User: The target is phosphopantetheine adenylyltransferase from Alkalibacterium: MKRALFAGSFDPLTYGHLDIIERASKLTDELIIVVSASTKKTYLFTDQERLEMINNSLKDRGIVNCQAIVYDGLTVEVARNYDVDILIRAIRSVKDFEYERDIANLNAIQDEKIETLCFFSEPKYQHISSTMVKEIAYYGGNVGQLIPPYVEKNLKKAMKQGDV

The starting design is an 89-residue minibinder: GDAIADLLIEYAEALDFPDEDDRERVIELVREWAEGGDPDEVLAEVLRYAPDPESADYITRAFEMAQDDDDEFDGEQLLRGAIEVARSQ

Predicted starting complex, target first:
Amino acid sequence: MKRALFAGSFDPLTYGHLDIIERASKLTDELIIVVSASTKKTYLFTDQERLEMINNSLKDRGIVNCQAIVYDGLTVEVARNYDVDILIRAIRSVKDFEYERDIANLNAIQDEKIETLCFFSEPKYQHISSTMVKEIAYYGGNVGQLIPPYVEKNLKKAMKQGDV
Amino acid sequence: GDAIADLLIEYAEALDFPDEDDRERVIELVREWAEGGDPDEVLAEVLRYAPDPESADYITRAFEMAQDDDDEFDGEQLLRGAIEVARSQ
Repeated sequence: MKRALFAGSFDPLTYGHLDIIERASKLTDELIIVVSASTKKTYLFTDQERLEMINNSLKDRGIVNCQAIVYDGLTVEVARNYDVDILIRAIRSVKDFEYERDIANLNAIQDEKIETLCFFSEPKYQHISSTMVKEIAYYGGNVGQLIPPYVEKNLKKAMKQGDV
Repeated sequence: GDAIADLLIEYAEALDFPDEDDRERVIELVREWAEGGDPDEVLAEVLRYAPDPESADYITRAFEMAQDDDDEFDGEQLLRGAIEVARSQ
């Protein structure tokens, strides 16, 4: 059984993230989505809110072989705990490639059984970032093409409450 | 506060600095950045004191990744890995 792992902040989840999740889920028996715990960084959304947005979006897409967890620590620790052999990463740019190469090398030093697989982001998603989404929504712009519907609902609620 | 700043301090503590004054200078500079210093100016100064080219590269990556929410998690993972490697040496 092949298990893979995709880690990130997901503050919030975007179609860029979901594209990678969906594609990775088709190549593996199970995908573990690791949400970074908010121990040292202030996120717009709490750990639980980010989990709920991911889980709702997975259900909406009919993706059934993914589970999302919150974790604070090294990705290789989660990989060992969940018997994961494959780390999934996304590349949107030349700079992402250099970052991912360095991260993959450091992870391999810590556990030689870990393989890193990098997906090239689809062109239509390459410019989507959680920061850009939050900024557009703050100014009342349309984010419906950038984030899943449940995520959009929660982001709009957060902007009306002034929590940004 | 900033998770990358905290990890950079931890990395500086784990690295083998030939001159302890350089270690203390790097830590001071990272704290200045965490308190609102200009990241480009702080990075330029930190790189003058980095003990080797590899640590300079990882520090540079971390600063770059800290400036985008989507990249910040990856910057944390990079530094945690670099810290573990530094401690194993």

Where do they meet?

Reply: Mainly along binder helices 4 and 5. These lie against a target helix bearing Tyr99, Asp102, Ile103 and Leu106, and helix 5 also reaches target loops around Lys41, Leu74 and Ser129. All structures and outcomes here are computed, with no experiments behind them. Each trial mutates the best binder so far, called the baseline.

User: Binder Met65, in helix 4, rests on target Tyr99. True or false: with Met65→Tyr, the binder no longer binds as well as the baseline.

Reply: True, it is predicted to bind less well. The variant has no reliable placement on the target, so there are no contacts to explain why.

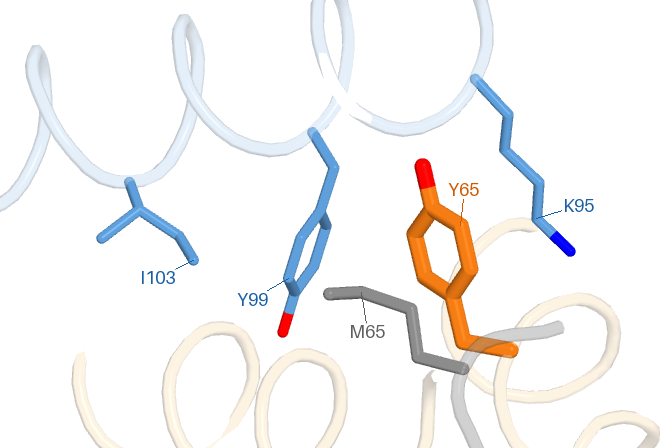
Met65→Tyr, with the old side chain in gray, the new one in orange, and target Lys95, Tyr99 and Ile103 in blue. In every panel, a dashed line is a polar contact in that particular model; only those that persist from model to model count as bonds in the text.

User: At that same contact with target Tyr99, is Met65→Phe an improvement over the baseline?

Reply: No, it's a predicted step backward. Its position is also uncertain, but since phenylalanine lacks tyrosine's hydroxyl, the bulky ring may be the shared problem.

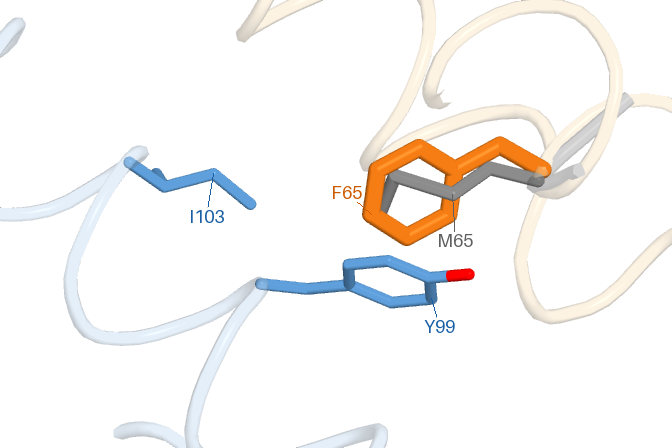
Met65→Phe beside target Tyr99 and Ile103.

User: Binder Leu78, in helix 5, lies against target Asp102, Ile103 and Leu106. Would Leu78→Arg bind less well than the baseline?

Reply: Yes, far less well in the prediction. No convincing bound arrangement emerges. A long, charged side chain probably suits this largely hydrophobic patch poorly, even with an aspartate nearby.

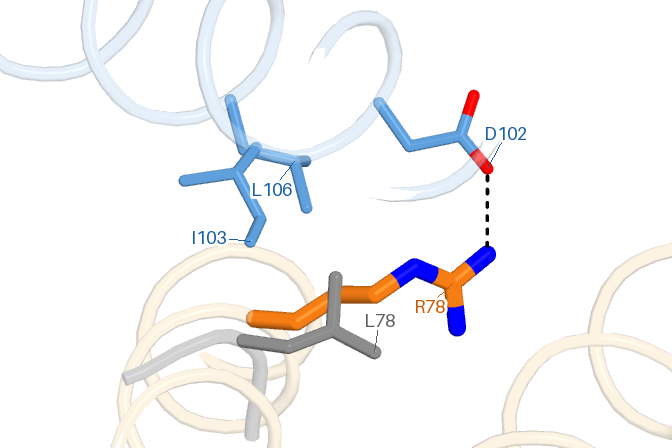
Leu78→Arg with target Asp102, Ile103 and Leu106.

User: Binder Asp57, in helix 4, has no lasting target contact. Could you check whether Asp57→Arg gives the target a stronger partner?

Reply: Yes, a stronger predicted partner. Arg57 forms a salt bridge with target Asp102. Elsewhere, binder Asp70 meets target Thr131 and binder Ala82 meets target Leu106, while binder Leu78 leaves target Asp102. Swapping negative for positive charge near an acidic surface likely explains the gain. This variant becomes the baseline.

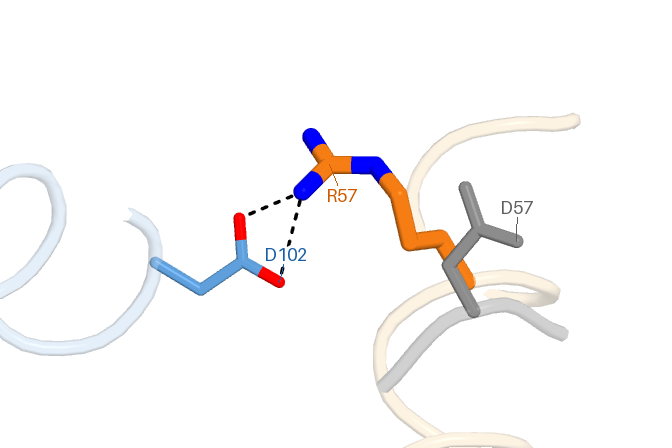
Asp57→Arg beside target Asp102.

User: Binder Asp70, in helix 5, now hydrogen-bonds to target Ser129 and Thr131, including the latter's backbone. Is Asp70→Leu favourable or unfavourable for binding?

Reply: Strongly unfavourable, as modelled. Leu70 touches target Arg92 and Ser129, but its hydrocarbon side chain cannot make hydrogen bonds, which is probably the main cost. Binder Arg80 also ends up near the like-charged target Lys40.

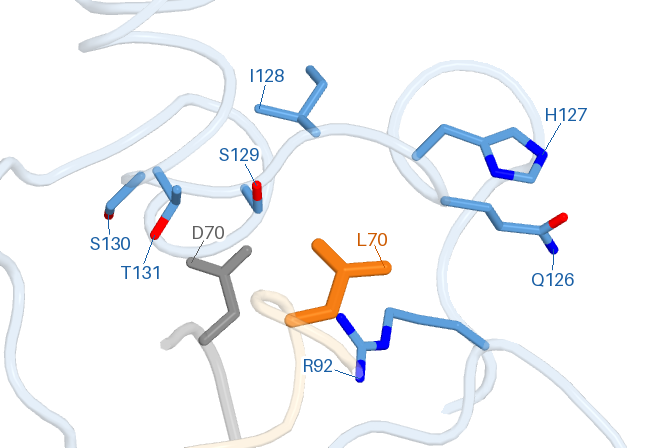
Asp70→Leu with target Arg92 and the stretch from Gln126 to Thr131.

User: Binder Asp6, in helix 1, makes a salt bridge with target Lys40. Assess whether Asp6→Glu damages binding.

Reply: It doesn't; predicted binding is about the same. The longer Glu6 keeps the bridge and leans on that lysine, while binder Arg80 loses its bridge to target Asp72. Either acid seems adequate here, and the baseline keeps Asp6.

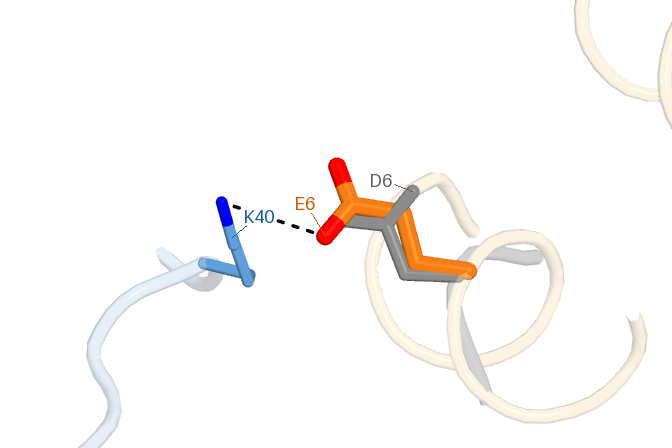
Asp6→Glu beside target Lys40.

User: Binder Arg61, in helix 4, touches target Tyr99 and pairs with target Asp102, close to the positive target Arg101. True or false: Arg61→Pro weakens binding.

Reply: True, computed binding is weaker. Pro61 still touches the tyrosine but loses the salt bridge. Proline also lacks a backbone amide hydrogen and may unsettle the helix. A new bridge from binder Glu64 to target Lys95 apparently cannot compensate.

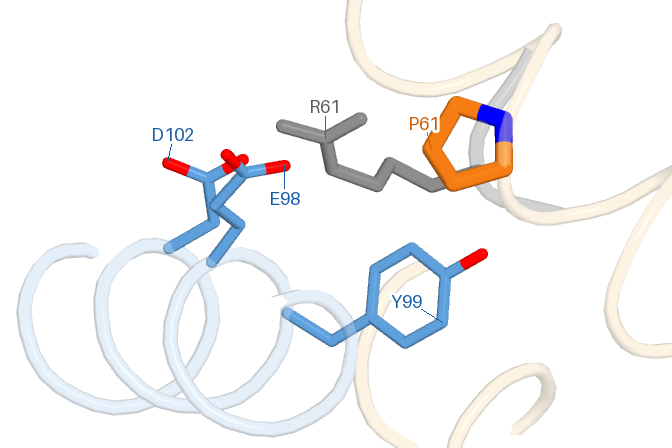
Arg61→Pro with target Glu98, Tyr99 and Asp102.

User: In this baseline, binder Leu78 contacts target Ile103. Is Leu78→Phe an improvement?

Reply: No, the prediction makes it a step backward. Phe78 spreads across target Asp102, Ile103 and Leu106, but binder Tyr58 loses its contact with that aspartate, and binder Arg80 its bridge to target Asp72. The larger ring may gain contact at the expense of the surrounding fit.

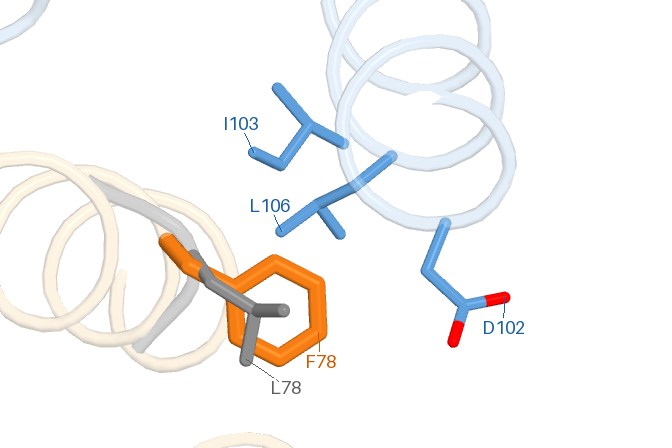
Leu78→Phe among target Asp102, Ile103 and Leu106.

User: Binder Met65 still sits on target Tyr99. Would Met65→Leu bind less well than the baseline?

Reply: Yes, it is expected to bind less well. Leu65 keeps the tyrosine contact, but binder Gln77 loses its hydrogen bonds to the backbone of target Gly73 and Thr75. A branched side chain may fit less easily than flexible methionine, with effects reaching helix 5.

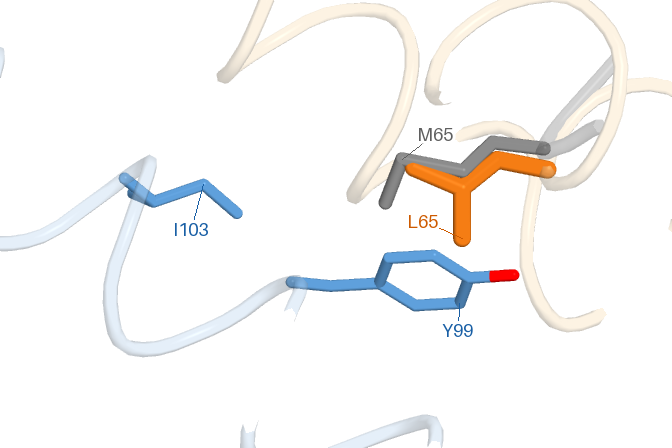
Met65→Leu beside target Tyr99 and Ile103.

User: With binder Arg57 now present, could you check whether Met65→Phe, at the target Tyr99 contact, makes a stronger partner?

Reply: No, a much weaker one by prediction. Phe65 still meets the tyrosine, while binder Glu72 loses its packing and salt bridge with target Lys41. The rigid ring may disturb how the binder seats, though the contacts only partly explain so large a drop.

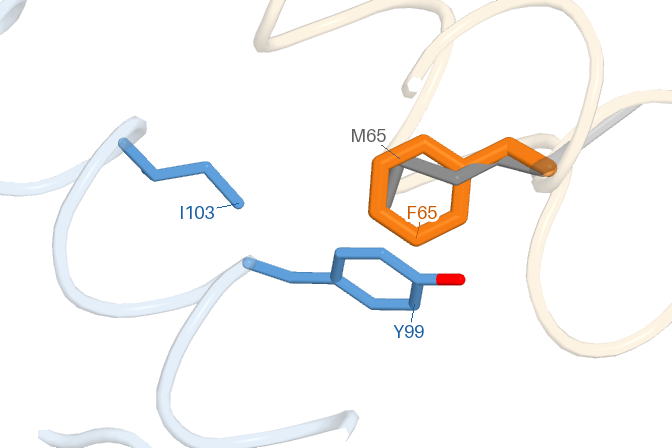
Met65→Phe with target Tyr99 and Ile103.

User: Return to binder Asp70 and its hydrogen bonds with target Ser129 and Thr131. State whether Asp70→Asn is favourable or unfavourable.

Reply: Unfavourable in the prediction. Asn70 bonds to the serine but not the threonine, and binder Gln77 loses its bonds to the target backbone. An amide probably replaces a carboxylate only partly as an acceptor, consistent with a milder loss than leucine's.

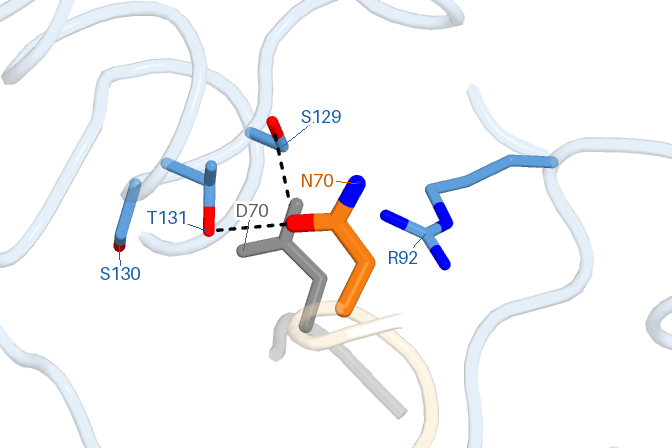
Asp70→Asn with target Arg92, Ser129, Ser130 and Thr131.

User: Binder Leu78 remains against target Ile103. Assess whether Leu78→Arg damages binding on this baseline.

Reply: It does; modelled binding suffers badly. Again the binder cannot be placed with confidence. The cost of burying a charge remains a plausible reason.

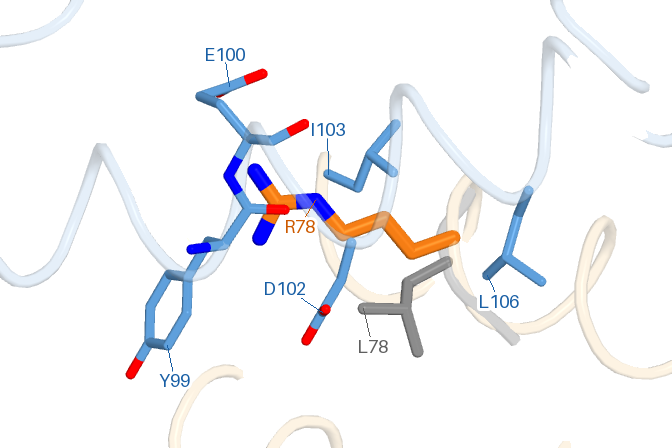
Leu78→Arg overlaid on the baseline's pose, with target Tyr99, Glu100, Asp102, Ile103 and Leu106.

User: Binder Arg61 still touches target Tyr99 and bridges to target Asp102. True or false: with Arg61→His, the binder no longer binds as well.

Reply: False; it is predicted to bind better. His61 rests on both residues and hydrogen-bonds to the aspartate, which binder Arg57 now also presses against. The ring likely preserves packing and polar contact while relieving repulsion from target Arg101. His61 joins Arg57 in the baseline.

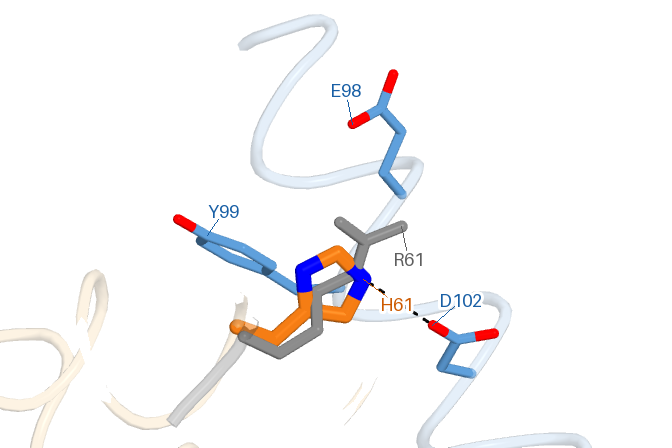
Arg61→His with target Glu98, Tyr99 and Asp102.

User: Binder Ala82, in helix 5, touches target Leu106. Is Ala82→Val an improvement over the baseline?

Reply: No, it's a large predicted step backward. Val82 keeps that contact and binder Leu78 gains it, but binder Val85 loses it. The added bulk may crowd a closely fitted spot, and valine also suits helices less well than alanine.

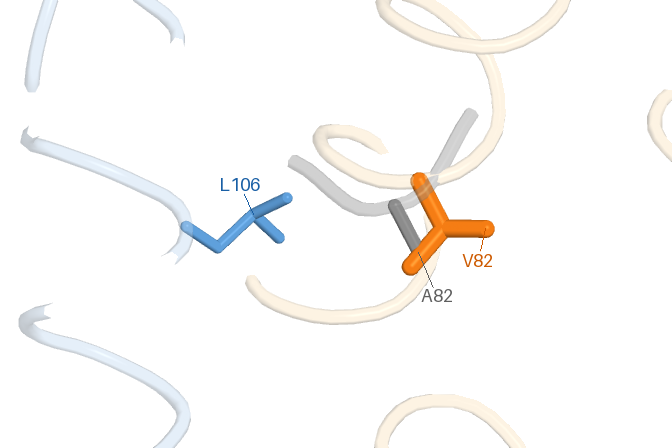
Ala82→Val beside target Leu106.

User: Binder His61 lies on target Tyr99 and Asp102, hydrogen-bonding to the latter. Would His61→Asn bind less well?

Reply: Yes, less well as computed. Asn61 retains the tyrosine contact and the hydrogen bond, but no longer packs against the aspartate. Binder Gln77 also loses its bonds to the target backbone. Histidine's ring seems to offer a fit that a small amide cannot.

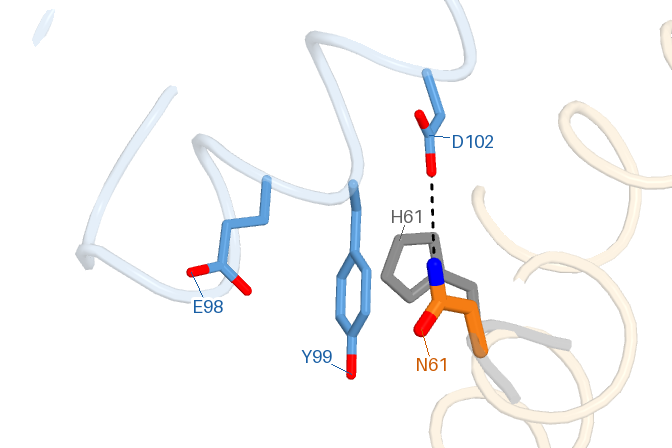
His61→Asn with target Glu98, Tyr99 and Asp102.

User: With binder His61 in place, Met65 still contacts target Tyr99. Could you check whether Met65→Tyr now gives a stronger partner?

Reply: No, a far weaker predicted partner. Tyr65 finds no consistent target contact, and the binder shifts. Binder Asp70 loses hold of target Ser129, while binder Arg57 approaches the positive target Arg101. This again suggests that an aromatic ring is hard to accommodate here.

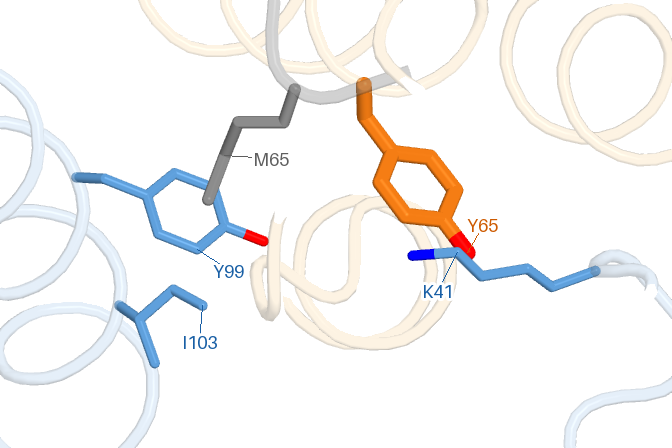
Met65→Tyr with target Lys41, Tyr99 and Ile103.

User: Binder Asp71, in helix 5, bridges to target Arg92 but sits near the negative target Asp96. State whether Asp71→Arg is favourable or unfavourable.

Reply: Favourable, by prediction. Arg71 forms a salt bridge with target Asp96, hydrogen-bonds to target Ser93 and lies against target Tyr99. These gains apparently outweigh its proximity to the like-charged target Arg92. Binder His61 moves its packing from target Asp102 to Glu98, and binder Leu78 regains target Asp102 and Leu106. Arg71 enters the baseline.

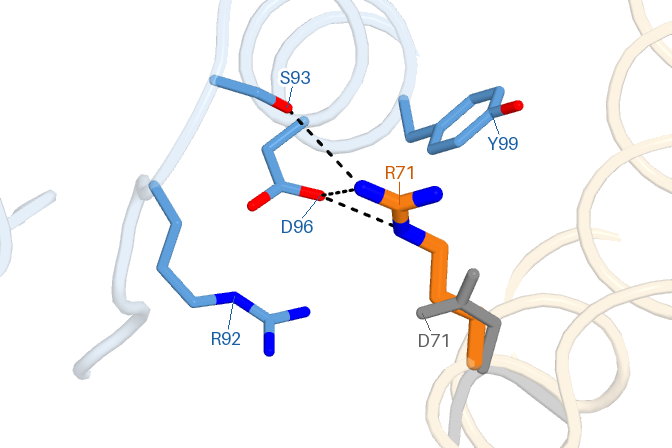
Asp71→Arg with target Arg92, Ser93, Asp96 and Tyr99.

User: Binder Tyr58, in helix 4, covers target Asp102 and Leu106. Assess whether Tyr58→Glu damages binding.

Reply: It does; predicted binding suffers greatly. Glu58 gives up the ring's packing and puts negative charge beside target Asp102, both likely costs. Binder Glu84 and Val85 also lose touch with target Leu74 and Leu106, respectively.

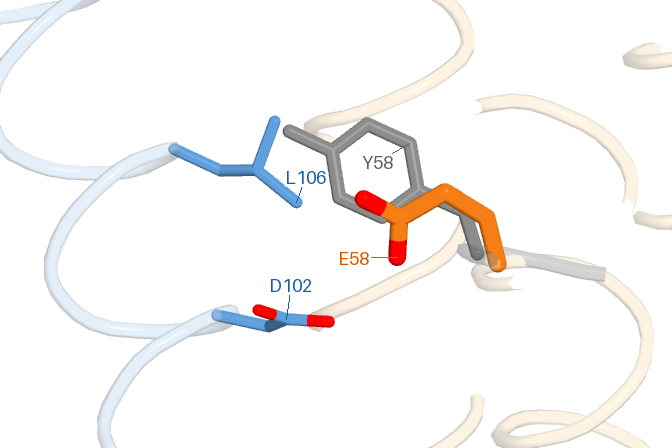
Tyr58→Glu beside target Asp102 and Leu106.

User: Which design is best overall?

Reply: The one carrying Asp57→Arg + Arg61→His + Asp71→Arg. It is predicted to bind far better than the start, with a confidently modelled interface.

Its sequence is: GDAIADLLIEYAEALDFPDEDDRERVIELVREWAEGGDPDEVLAEVLRYAPDPESARYITHAFEMAQDDDREFDGEQLLRGAIEVARSQ

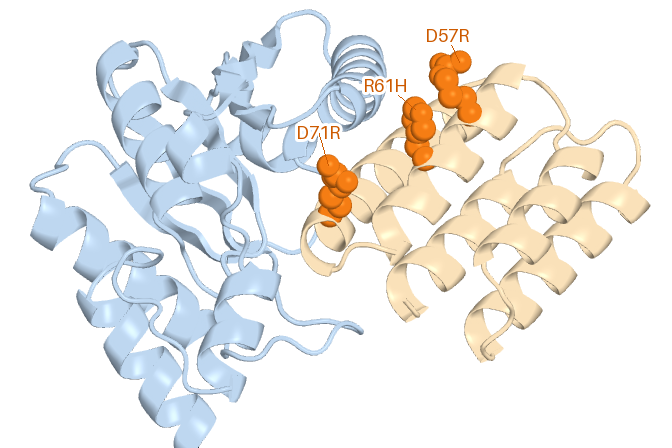
The final complex, with the target in pale blue, the binder in pale orange and the side chains that differ from the start as orange spheres.

User: What does this target want from a binder?

Reply: The predictions favor partners for its acidic residues: binder Arg57 and His61 for target Asp102, and binder Arg71 for target Asp96. Positive charge needs careful placement, since histidine outperforms arginine at binder position 61, near target Arg101.

Along target Tyr99, Ile103 and Leu106, they favor closely fitted binder side chains: aromatic Tyr58, flexible Met65, aliphatic Leu78 and small Ala82. At target Ser129 and Thr131, they prefer the carboxylate of binder Asp70, while either acid serves at binder position 6. Binder Phe73, Asp74 and Gln77 also line the interface, but no trial varies them.

In the binder, the predictions argue against aromatic rings or leucine at 65, arginine or phenylalanine at 78, valine at 82, an acid at 58, proline or asparagine at 61, and giving up the carboxylate at 70.